The binder covers a largely hydrophobic helix, the loops around it and a little neighbouring strand on a probable branched-chain-amino-acid aminotransferase from Pseudomonadota. It is a helical minibinder of 66 residues.

Target sequence: MPLNPRHGGSVANKEQLERGLRVAVSETVRIPPKSVDPNIKNYHWLDLVKGLFDAYDSDAETALIMDIHGNIAEGPGFNVFTVKDGKLKTPAFGVLSGITRQTVFDLCKETGLSVSAADLSRDELMQADEVFITSTAGGIMPVTQVDGRNIGDGKVGSLTRRLTDLYWQKHTDPAWSTAIAYP

Starting binder: GDDFFRELFEMAIEILDSFERHHGDGEALLERLIQFVRENRGQFHNPQLFDQLMQILEQLYEELHN

All structures and outcomes here are computed, and none has been checked by experiment. Each round alters the best design so far, called the reference, and is compared with it.

## Round 1

Binder L16, in the first helix, rests against target L46. What does L16->Q do?

Prediction: The variant ranks higher and becomes the reference. Glutamine keeps the L46 contact and hydrogen-bonds to target W45, so a side chain that can both pack and bond probably suits this spot. Binder E63 also gains a hydrogen bond to the backbone of target N42.

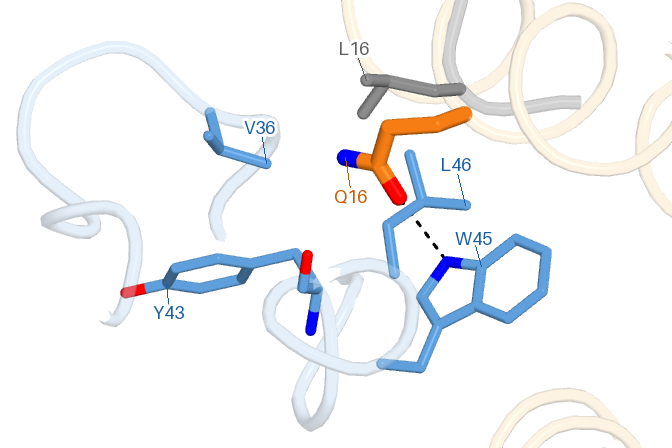
L16->Q near target W45 and L46, with the old side chain gray, the new one orange and target residues blue. The close-ups each come from a single predicted structure, whose polar contacts are dashed; some don't hold up in repeat predictions, and the text doesn't count them.

## Round 2

In the third helix, binder Q55 lies against target G8. How does Q55->T fare?

Prediction: It is a far better predicted binder and is carried forward. Threonine only grazes target G8, G9, P76 and G77. A shorter side chain may fit more easily beside these glycine-rich loops, though the contacts alone do not explain so large a gain.

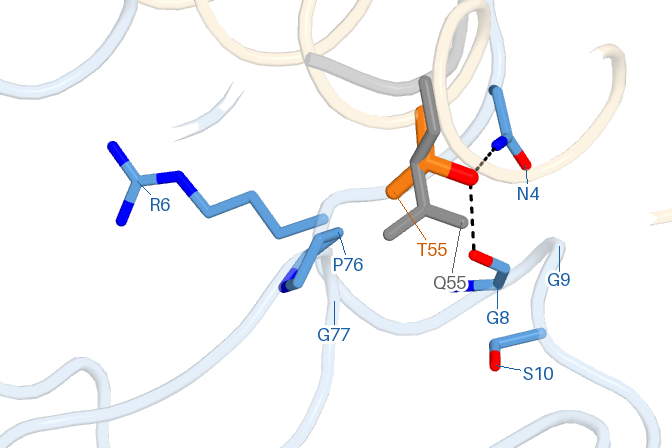
Q55->T among target G8, G9, P76 and G77.

## Round 3

Binder L8 touches target F53, while binder Q16 bonds to target W45 and leans on L46. What follows from L8->S + Q16->K?

Prediction: The pair ranks far lower and is dropped. Serine still touches F53, and lysine meets target Y43 and L46 without the W45 bond. The binder shifts, pulling its A12 and I56 off W45. Weaker packing there may be the cost, but neither change can be singled out.

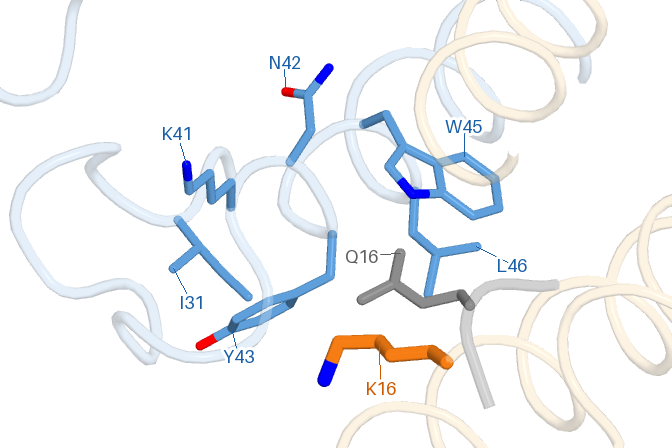
Q16->K near target Y43, W45 and L46.

## Round 4

Binder I56 nestles among target W45, L48, V49 and P76, while binder E58 and Q59 touch target L3 and R6, respectively. What about I56->F + E58->F + Q59->D?

Prediction: The design is predicted to bind far worse, and the reference stays. No reliable binding arrangement emerges. Phenylalanine may crowd the space around position 56, although the other changes could also contribute.

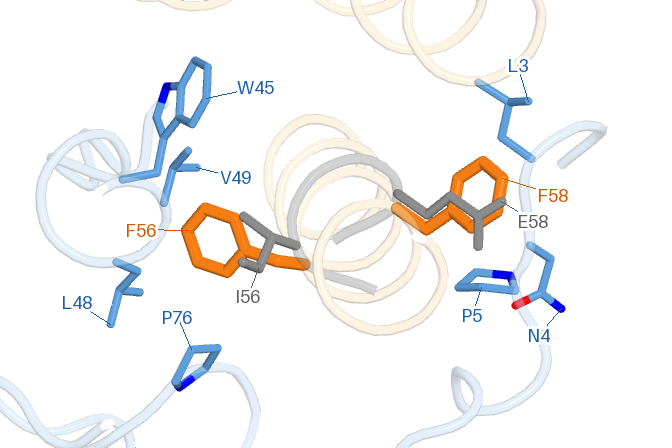
I56->F + E58->F with target L3, W45, L48, V49 and P76.

## Round 5

How does I56->L alone behave in that same hollow of target W45, L48, V49 and P76?

Prediction: It underperforms badly in silico and is discarded. Leucine keeps L48 and V49 but loses W45 and P76. The two side chains are equal in size, so the fit probably depends on isoleucine branching closer to the backbone.

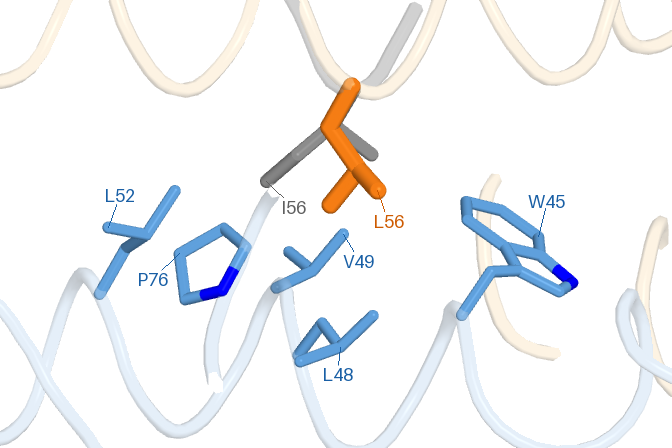
I56->L beside target W45, L48, V49 and P76.

## Round 6

Binder H45, in a loop, has no consistent target contact in the reference. Does H45->R matter?

Prediction: The change is predicted to be harmful and is not kept. Arginine finds no lasting partner either, so the contacts leave this result unexplained.

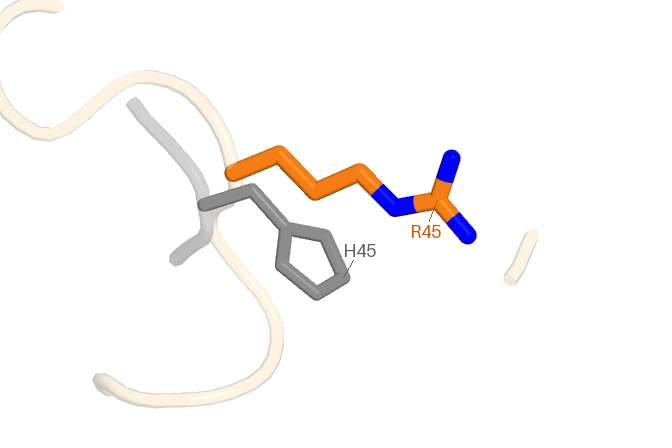
H45->R, with no target residue near enough to draw.

## Round 7

Binder A12 sits against target W45, and binder Q59 against target R6. What comes of A12->L + Q59->Y?

Prediction: This is a much poorer predicted binder, so the reference holds. Leucine touches target W45 and L46, and tyrosine reaches target G77 and L96, but binder Q16 loses its bond to W45. Extra bulk at position 12 may disturb that bond, though tyrosine could share the blame.

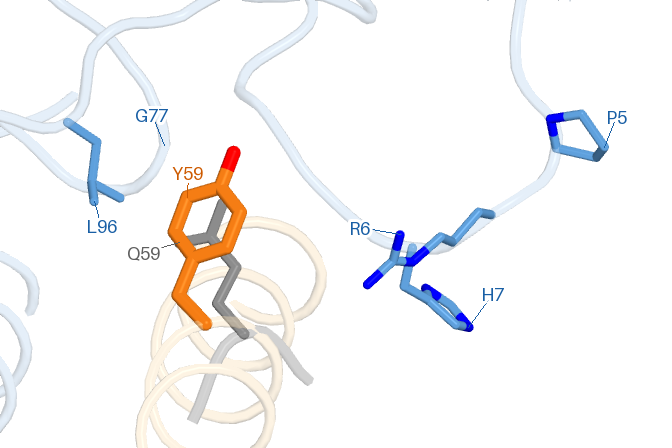
Q59->Y near target R6, G77 and L96.

## Round 8

Binder I15 also presses on target W45. What is the effect of I15->Y?

Prediction: The variant ranks far lower and is set aside. Tyrosine still meets W45, but the binder moves and its I56 leaves target V49. New contacts, including a salt bridge from binder E58 to target R6, do not compensate. The ring is probably too bulky for the original fit.

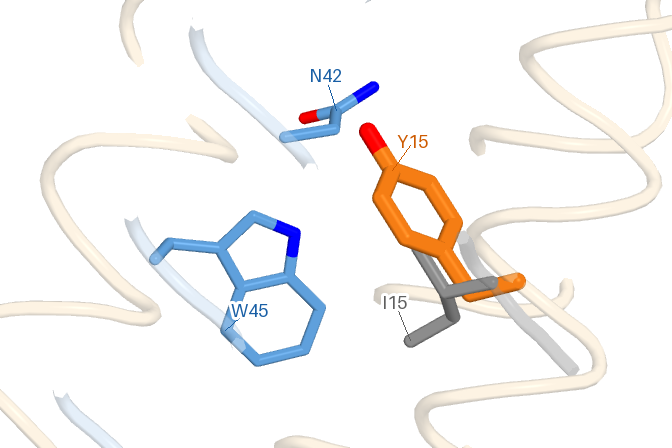
I15->Y beside target N42 and W45.

## Round 9

Binder D51 brushes target G9, binder T55 skims target G8, G9, P76 and G77, and binder E62 just reaches target R6. How does D51->T + T55->M + E62->Q compare?

Prediction: It is predicted to bind worse and goes no further. T51 settles against target G9 and M55 against target G77, while Q62 has no stable contact. A long side chain at 55 may again be unwelcome, but losing two negative charges could matter too.

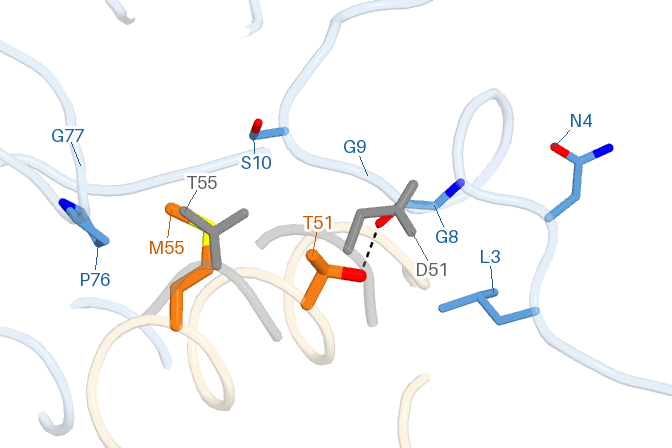
T55->M + D51->T near target G8, G9, P76 and G77.

## Round 10

Binder F19 grazes target W45, binder I56 fills the hollow beside that tryptophan, and binder L64 has no regular partner. What happens with F19->Y + I56->L + L64->F?

Prediction: The combination underperforms heavily in silico and is rejected. It has no dependable placement on the target. I56->L was very harmful alone and may account for much of this.

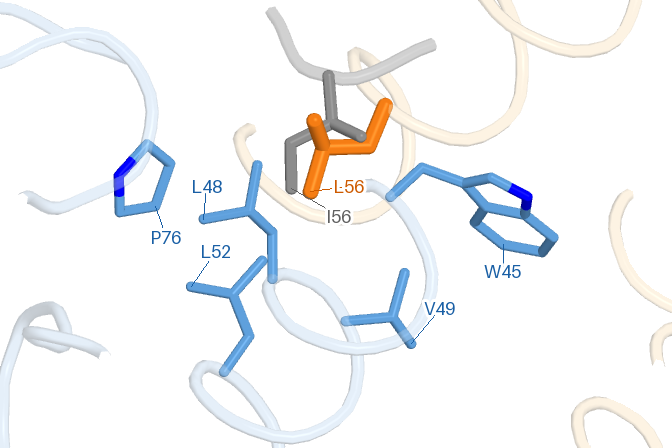
I56->L with target W45, L48, V49 and P76.

## Round 11

Binder Q52 rests on target L52 and hydrogen-bonds to target Y56, T62 and the E61 backbone. Binder R38 brushes target L3, and binder E63 now lacks a steady contact. Where does R38->A + Q52->R + E63->D land?

Prediction: It ranks far lower, with no trustworthy model of the complex, and the reference stands. Long, charged arginine may be unable to reproduce glutamine's bonds, though this round cannot separate the changes.

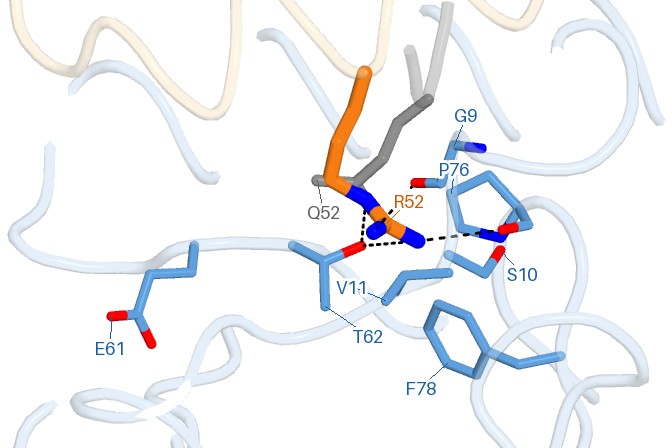
Q52->R near target E61, T62, P76 and F78.

## Round 12

Binder F19 lightly touches target W45, while binder H22 and E39 have no stable target contacts. What does F19->I + H22->G + E39->Q bring?

Prediction: It outperforms the reference in silico and replaces it. I19 skims target V36, I40 and W45, and G22 and Q39 remain without partners. Binder E20 now meets target V36 and Y43, hydrogen-bonding to the latter. The changes may together let the end of the first helix settle closer.

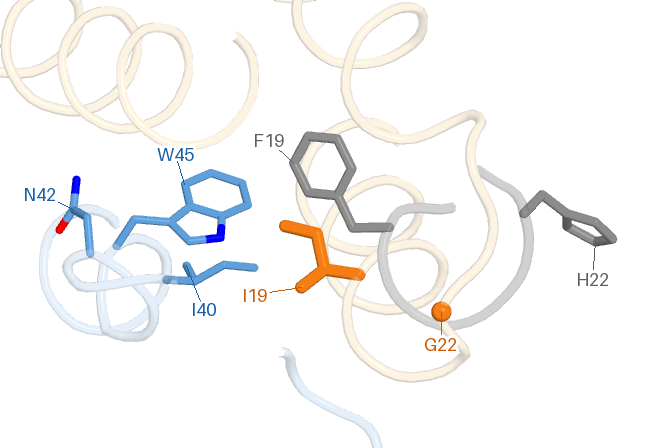
F19->I + H22->G near target I40, N42 and W45.

## Round 13

Binder Q52 touches target S10 and L52 and bonds to Y56, T62 and the E61 backbone, while binder E58 lies on target H7. How does Q52->E + E58->K do?

Prediction: The pair is predicted to be very harmful and is abandoned. No convincing bound position is found. Glutamate has glutamine's shape but cannot donate hydrogen bonds, and it brings negative charge near target E61. The charge reversal at 58 may also hurt.

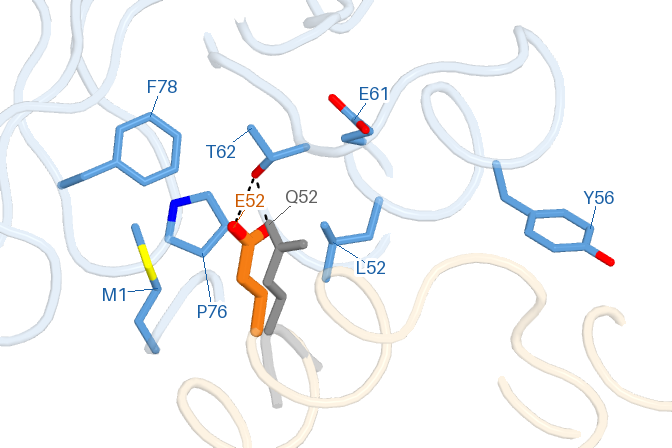
Q52->E near target L52, Y56, E61 and T62.

## Round 14

Binder F5 lies against target F53, and binder L30, in the second helix, has no persistent target contact. What results from F5->I + L30->N?

Prediction: This is a better predicted binder and becomes the reference. Isoleucine keeps the F53 contact, and N30 has no partner. Binder F9 gains target K50 and binder D51 bonds to target H7, although binder E20 leaves target V36. A small repositioning may explain the gain, which cannot be assigned to either change.

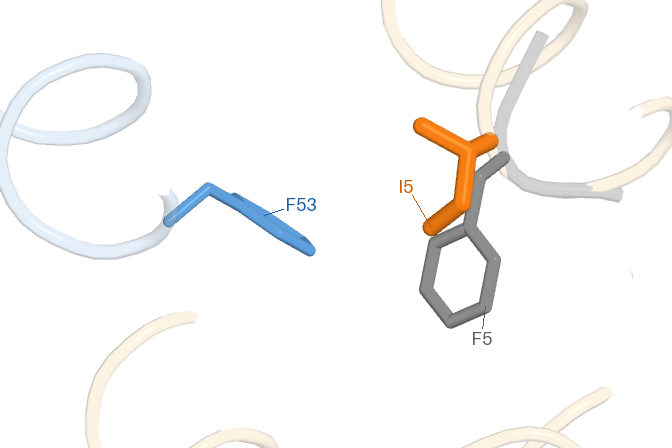
F5->I beside target F53.

## Round 15

Binder Q52 still leans on target L52 and bonds to Y56, T62 and the E61 backbone. What does Q52->L do alone?

Prediction: It is predicted to bind far worse, with no credible docked arrangement, and is not adopted. Leucine can pack, but its side chain cannot hydrogen-bond, which suggests that glutamine's polar network is essential here.

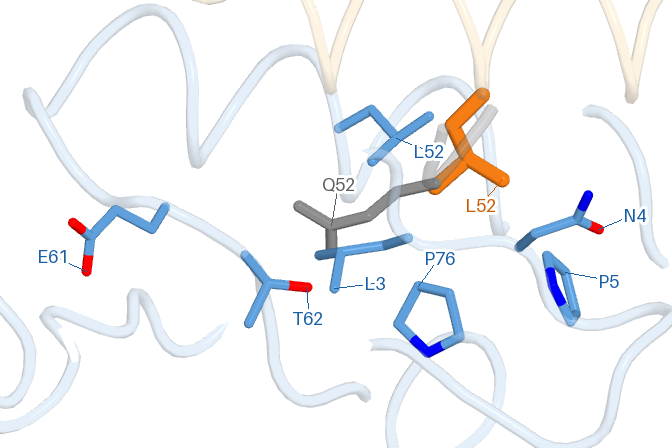
Q52->L near target L52, E61, T62 and P76.

## The best design and what the target favors

The round 14 design is the best overall. It carries F5->I + L16->Q + F19->I + H22->G + L30->N + E39->Q + Q55->T, ranks far higher than the start and has a confidently predicted interface.

Final binder: GDDFIRELFEMAIEIQDSIERGHGDGEALNERLIQFVRQNRGQFHNPQLFDQLMTILEQLYEELHN

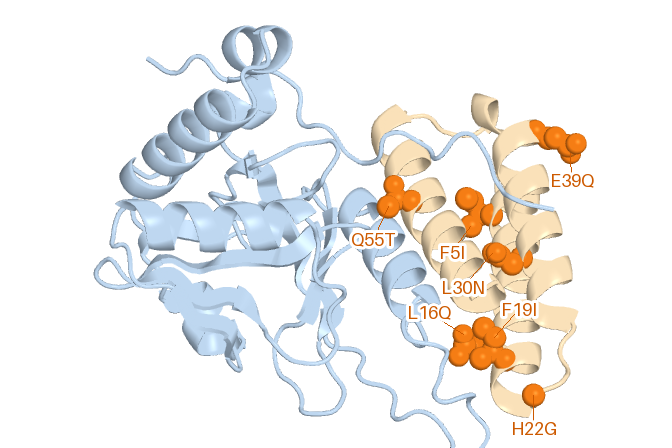
The final complex, with the target pale blue, the binder pale orange and side chains that differ from the start as orange spheres.

The predictions favor a closely fitted hydrophobic core. Binder A12, I15, I56, L57 and L60 surround target W45, while binder I5, F9, L49 and L53 cover target F53. Position 56 favors isoleucine over even leucine, and position 15 favors isoleucine over tyrosine.

Around that core, they favor well-placed polar groups: glutamine at binder 52 for target Y56, E61 and T62, glutamine at 16 for target Y43 and W45, and compact threonine at 55. In the final model, binder E20 adds a salt bridge to target R30, and binder D51 and E58 bond to target H7.

The predictions argue against replacing binder Q52, adding bulk around target W45 or putting arginine at binder 45. Extra contacts appear to be of little use when they displace the core.